Biochemist: The target is a predicted zinc-dependent hydrolase of the beta-lactamase fold, from Bacillota.

Target sequence: MISVNIQSSILISGNVKIYFDPIKMDKKYDADYIFITHSHYDHFSKEDILNIKNDKTVIVCPYDVYDNCLEMGFKESNVFKVKPYEEYNFRVIKFKTVPAYNVSKPFHPKENNWVGYVIEFEGQTYYIAGDTDGLDENLSINVDTAFIPIGGTYTMDALEASEFVNKLKPKAVVPIHYGMVVGDEKDLNKFIENVDSSIKVDVLL

Starting 68-residue minibinder: QMSPAERIRRLHQLTEAAAEVLFDMEYNGLLSPDEVREFKRLLPEVAESGEIEKAERLLEQFRRARNR

This is the structural model for those sequences.
């Protein structure tokens, strides 16, 4: 009930359908929830969001795309803007936001208040990291499954990502944000080789 | 006549636009394997250079490749 079609475009499906950073979406109009980590083109696509939204869809987004979301035809009460360190209970989903930024690279500045998500849904916990370095303040996150960028250049590379995952110690990790523009199978193999054997690596791309 | 902050923003805009064009070409199969490797190598090199003129030329190069 978990899929990743490209980059960081994630679907978690159960009693409801939860999309994260959807891109390259078919016209299904089936989204119950859409979560956006940040405003880059490969995470926030108006066309792709419109392909999956319906009249009941809830969208959770950072402040810098909030007005864009309001203009897309969502019911205003279904648009929620977030910044790091907030908590919400939508009954079916409980979630909190965490920071997602680069420490030394300029592409994801801390001051943009972009987010990762820690989600509780149907008895499972998920960390959707967004585009981030391995931040010390995120090491307290305790989840069943973590979605971690490994592509390098704009985000953690394979080695950096494996080191972060080994400190984070999720039960499982899904490597994301590779194969398009950044990263390839060599990066995936390097990531797998360096993740502790106690952590399950689920390759969904 | 850009301020330092304006120069940083412009560099990011240009490299983001170039990355989007590259993504589009790669997703739609518009590049040979050699071109994919070359463009994937060029983009981070230009982005890390901090040079707006190089980023402008790279974006133009990618747009021409898409439109041929």
């Amino acid at each position: 009930m978990i899929s990743v079609n490209i980059q960081s475009s994630i679907l978690i499906s159960g009693n409801v359908k939860i999309y994260f950073d959807p891109i390259k979406m078919d016209k299904k109009y089936d989204a119950d929830y859409i979560f956006i980590t940040h405003s880059h083109y490969d995470h926030f696509s108006k066309e792709d969001i419109l392909n999956i939204k319906n009249d009941k869809t809830v969208i959770v987004c950072p402040y810098d795309v909030y007005d864009n979301c309001l203009e897309m035809g969502f019911k205003e009460s279904n648009v929620f803007k977030v910044k790091p360190y907030e908590e919400y209970n939508f009954r079916v989903i409980k979630f909190k936001t965490v920071p997602a930024y680069n420490v030394s690279k300029p592409f994801h500045p801390k001051e943009n208040n972009w987010v990762g998500y820690v989600i509780e849904f149907e008895g499972q916990t998920y960390y959707i990291a967004g585009d981030t370095d391995g931040l010390d303040e995120n090491l307290s996150i305790n989840v069943d499954t973590a979605f971690i960028p490994i592509g390098g250049t704009y985000t953690m590379d394979a080695l950096e990502a494996s080191e972060f995952v080994n400190k984070l110690k999720p039960k499982a990790v899904v490597p994301i944000h590779y194969g398009m523009v950044v990263g390839d199978e060599k990066d995936l193999n390097k990531f797998i080789e360096n993740v502790d054997s106690s952590i399950k690596v689920d390759v969904l791309l | 006549q850009m301020s330092p902050a304006e120069r940083i923003r412009r560099l990011h805009q240009l490299t983001e636009a170039a990355a989007e064009v590259l993504f589009d070409m790669e997703y739609n199969g518009l590049l040979s394997p050699d071109e994919v490797r070359e463009f994937k190598r060029l983009l981070p090199e230009v982005a890390e250079s901090g040079e707006i003129e190089k980023a402008e030329r790279l974006l133009e190069q990618f747009r021409r490749a898409r439109n041929r």

How does the binder sit?

Structural biologist: Its first helix lies against the target's H40, Y41, P106, M180 and V181, among others. Its second reaches target F107, T153, Y154, G179 and V181. These structures and all effects on binding are computed, with none tested experimentally. Each candidate is compared with the template, the best design so far.

Biochemist: Binder K40, in helix 2, touches target V181 and hydrogen-bonds to the G179 backbone. Does K40M make it bind better?

Structural biologist: No, predicted binding is far worse. No reliable bound arrangement emerges, perhaps because methionine cannot donate lysine's hydrogen bond.

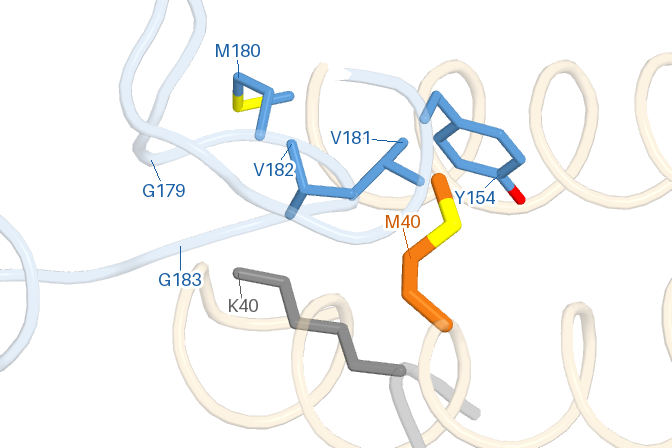
K40M laid onto the template's pose near target Y154 and G179 through G183, with the old side chain gray, the new one orange and target residues blue. Throughout, dashed lines are the polar contacts of just the one model drawn; a bond that most other predictions lack is treated as absent in the text.

Biochemist: Binder Y27, in helix 1, rests against target I6, K24 and M180. Is Y27E an improvement?

Structural biologist: No, a large predicted regression, with no dependable placement. Glutamate could pair with target K24, but probably cannot replace the ring's nonpolar contact.

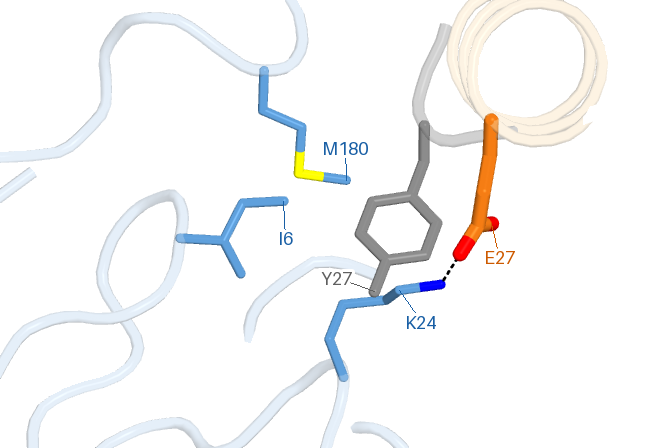
Y27E beside target I6, K24 and M180.

Biochemist: Binder F23, in helix 1, nestles among target I6, Q7, I23, K24, Y41, M180 and V181, while binder P44, in helix 2, touches target T153. What happens with F23W plus P44L?

Structural biologist: Modelled binding falls sharply, and the binder's position becomes uncertain. Tryptophan may overfill the pocket, though either edit could be responsible.

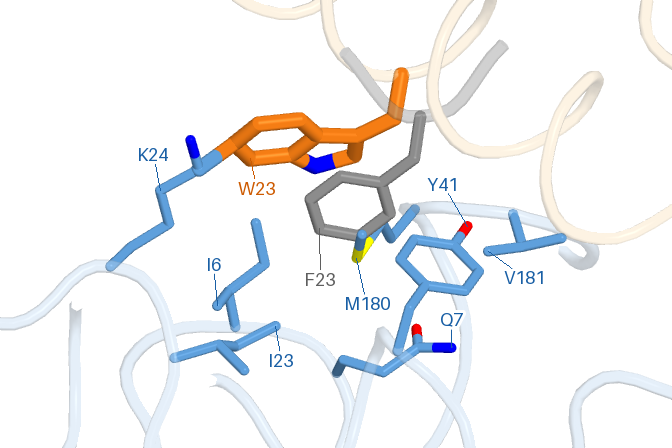
F23W among target I6, Q7, I23, K24, Y41, M180 and V181.

Biochemist: Does K40Y help, replacing the lysine that meets target G179 and V181?

Structural biologist: No, it is predicted to bind worse, without a convincing docking. Tyrosine can donate a hydrogen bond, but like methionine it lacks the positive charge this loop may prefer.

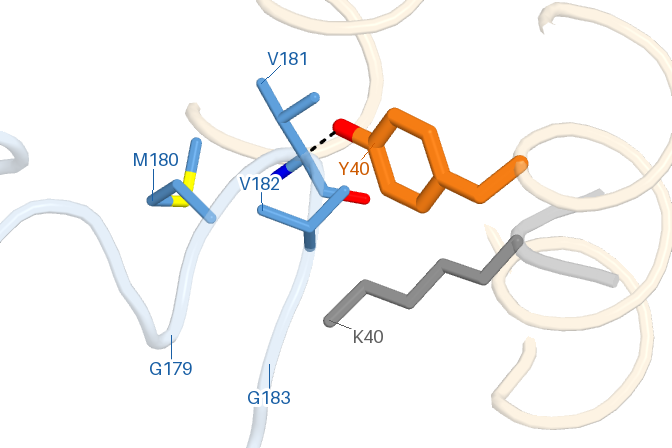
K40Y beside target G179 through G183.

Biochemist: Binder L43, in helix 2, leans on target Y154. Does L43Y represent an improvement?

Structural biologist: No, the prediction is much worse. With no trustworthy arrangement to inspect, crowding by the larger ring is only a guess.

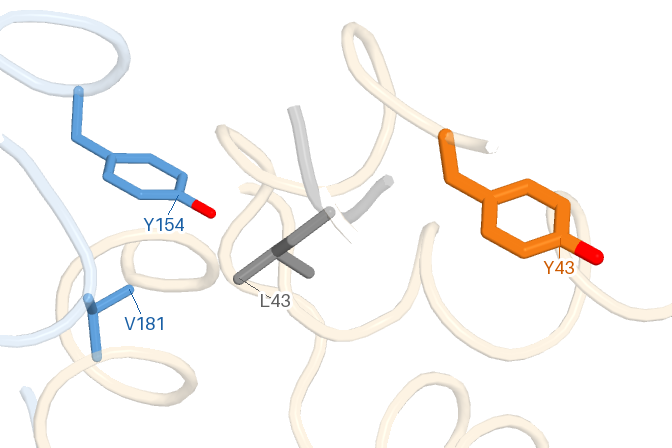
L43Y laid onto the template's pose near target Y154 and V181.

Biochemist: Binder E16, in helix 1, touches target H40 and hydrogen-bonds to the Y41 backbone. Binder F23 fills the pocket that includes target I6 and M180. What happens with E16A plus F23L?

Structural biologist: Binding is expected to drop steeply, and no clear pose forms. Leucine may underfill the pocket, but I cannot separate that from the lost glutamate.

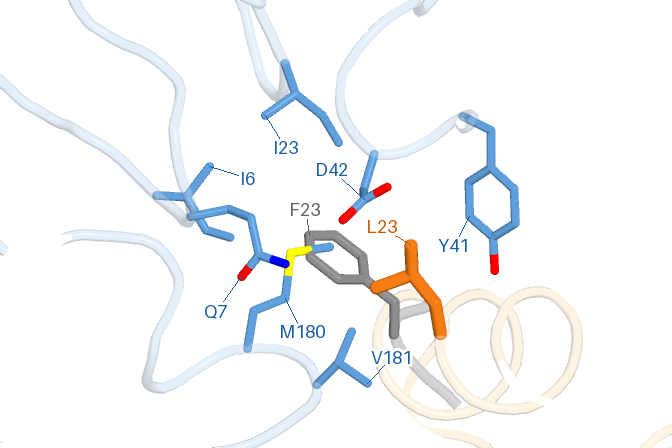
F23L among target I6, Q7, I23, Y41, D42, M180 and V181.

Biochemist: Binder H12, in helix 1, touches target P106 and hydrogen-bonds to its backbone. Does H12D bind better?

Structural biologist: No, predicted binding stays about the same, so the template stands. Aspartate makes no lasting contact, and binder K40 loses its bond to target G179. The histidine apparently contributes little here.

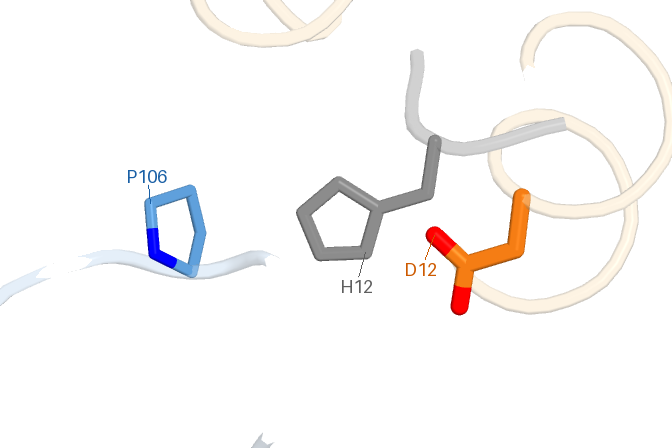
H12D near target P106.

Biochemist: Binder E20, in helix 1, lies against target Y41. Is E20L an improvement?

Structural biologist: No, a large computed regression, leaving the pose unresolved. This position may need a polar tip, though the ring contact alone doesn't explain such a loss.

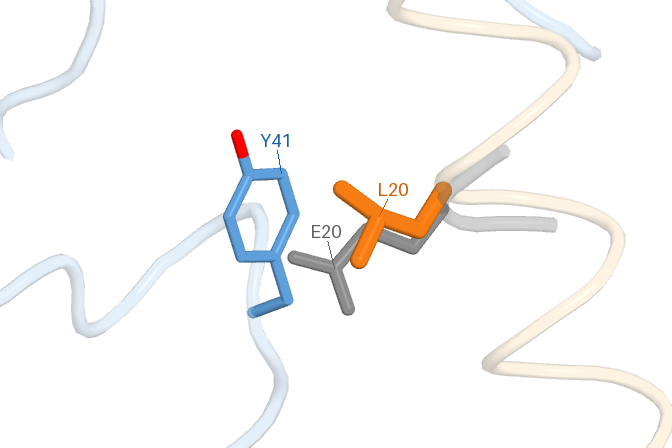
E20L beside target Y41.

Biochemist: Binder A19, in helix 1, touches target Y41 and hydrogen-bonds to it through its own backbone. Binder E16 meets target H40 and Y41. What happens with E16H plus A19W?

Structural biologist: Predicted binding goes far down, with no credible placement. Tryptophan may be too bulky where the helix approaches so closely, but the histidine could also matter.

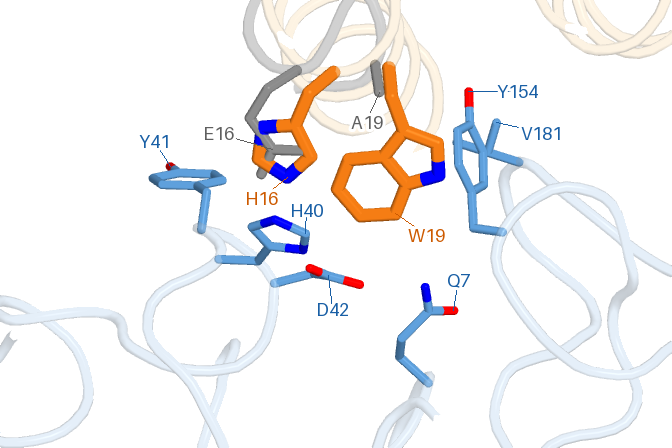
A19W and E16H near target Q7, H40, Y41, D42, Y154 and V181.

Biochemist: Does E20T, replacing the glutamate against target Y41, strengthen binding?

Structural biologist: No, modelled binding weakens and the docking is uncertain. Threonine is polar, but its short, branched side chain may lack reach and suit the helix poorly.

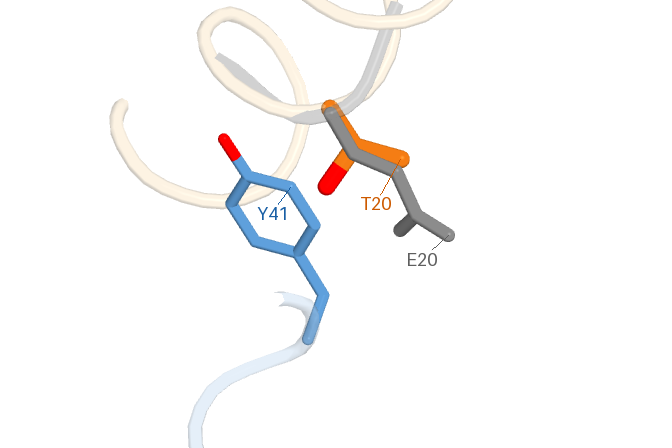
E20T beside target Y41.

Biochemist: Binder E26, in helix 1, touches target M180 and hydrogen-bonds to the V181 backbone. Is E26Q an improvement?

Structural biologist: Yes, a predicted improvement, and this candidate becomes the template. Q26 keeps those contacts and also bonds to the target's M180 backbone, probably because an amide can donate as well as accept. Binder K40 trades its bond to target G179 for the M180 and G183 backbones, and now touches target V182.

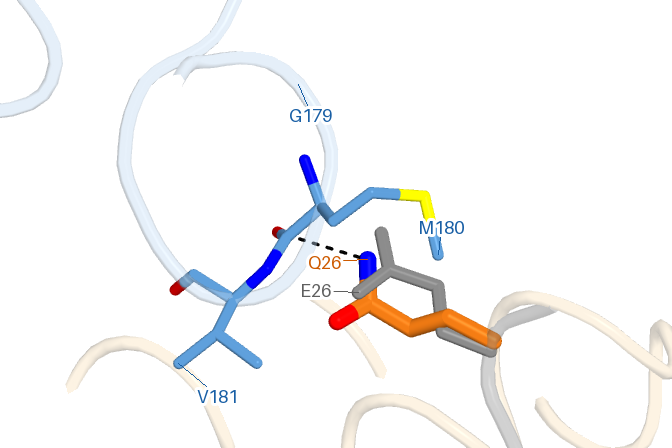
E26Q beside target G179, M180 and V181.

Biochemist: What happens with A19L, replacing the alanine against target Y41?

Structural biologist: Binding is expected to go down. Leucine keeps the Y41 contacts and reaches target Y154 and V181. However, binder H12 leaves target H40 and F107 for P106, and binder K40 loses target V182. The added bulk may shift the binder.

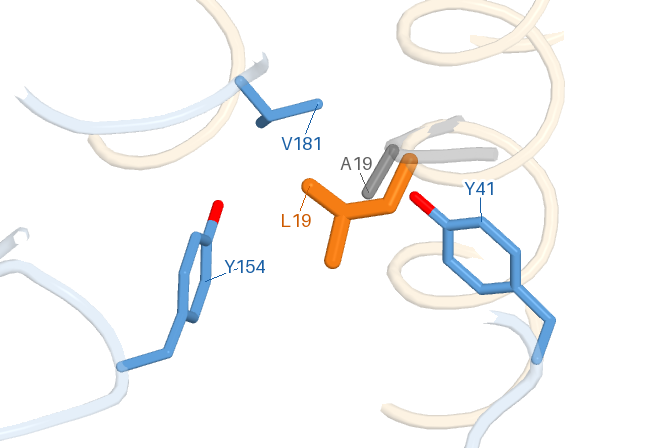
A19L among target Y41, Y154 and V181.

Biochemist: In this template, E16 touches target H40 and Y41 and bonds to the latter's backbone, while A19 still meets Y41. Does E16I plus A19S bind better?

Structural biologist: Yes, predicted binding goes up, and both edits join E26Q in the template. I16 gives up the hydrogen bond but contacts target H40, Y41 and Y154. S19 keeps alanine's contacts and also touches and hydrogen-bonds to Y154. Binder T15 gains target F107 and Y154, while binder A47 loses F107. A nonpolar side chain and a small hydroxyl plausibly suit these tyrosines, but neither edit can be credited alone.

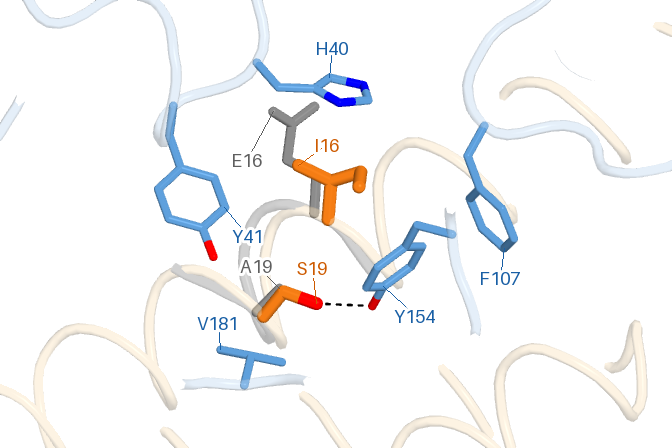
E16I and A19S among target H40, Y41, F107, Y154 and V181.

Biochemist: Binder H12 now touches target F107 and hydrogen-bonds to its backbone and to target H40. Is H12V an improvement?

Structural biologist: Yes, modelled binding improves, so the template takes it. Valine sits against target P106 and F107 without those bonds, and binder I16 loses target H40. The proline and phenylalanine rings probably favor a compact nonpolar partner, which aspartate does not provide.

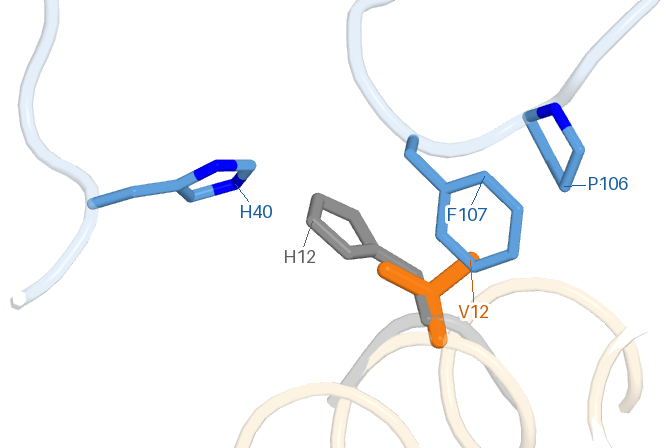
H12V near target H40, P106 and F107.

Biochemist: Binder E20 still rests on target Y41. What happens with E20Q?

Structural biologist: Predicted binding stays put, and the template keeps glutamate. Glutamine preserves the Y41 contact. Alongside leucine and threonine, this suggests that length and polarity matter more than charge, although the templates differ.

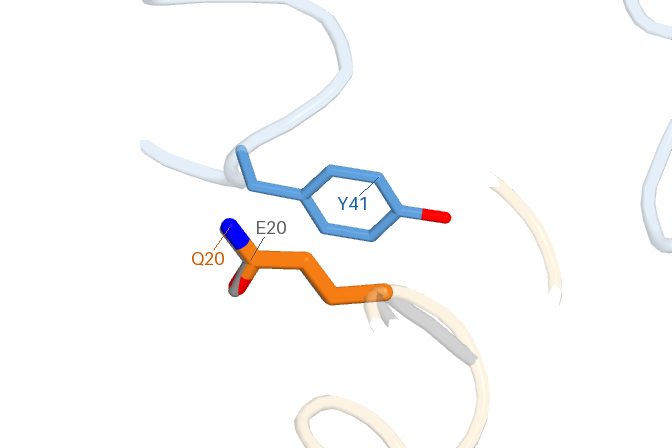
E20Q beside target Y41.

Biochemist: Which design comes out best overall?

Structural biologist: The one carrying H12V, E16I, A19S and E26Q. It is predicted to bind far better than the start, with a confidently modelled interface.

Its sequence: QMSPAERIRRLVQLTIAASEVLFDMQYNGLLSPDEVREFKRLLPEVAESGEIEKAERLLEQFRRARNR

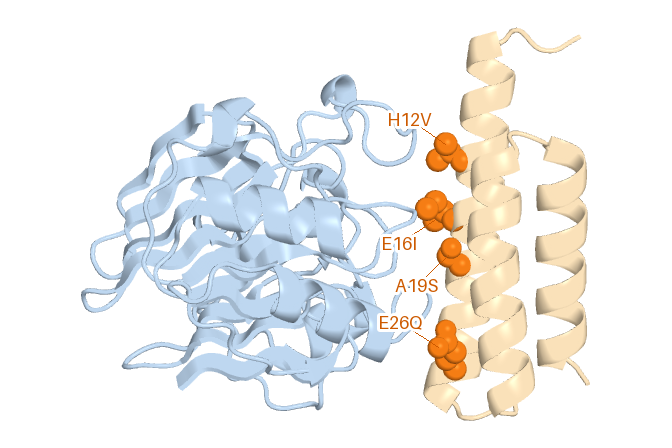
The whole final complex, with the target pale blue, the binder pale orange and side chains that differ from the start as orange spheres.

Biochemist: So what does this target want from a binder?

Structural biologist: The predictions favor valine at binder position 12 against target P106 and F107, and isoleucine at 16 together with serine at 19 against target Y41 and Y154. They favor keeping the binder's aromatic F23 and Y27 near target I6, and a long polar side chain at 20. The target loop from M180 to G183 appears to want hydrogen-bond donors for its backbone, supplied by binder Q26 and K40.

They discourage bulk at binder position 19, leucine or threonine at 20, glutamate at 27, methionine or tyrosine at 40, and tyrosine at 43. Resizing F23 also looks risky, though that evidence comes only from paired edits.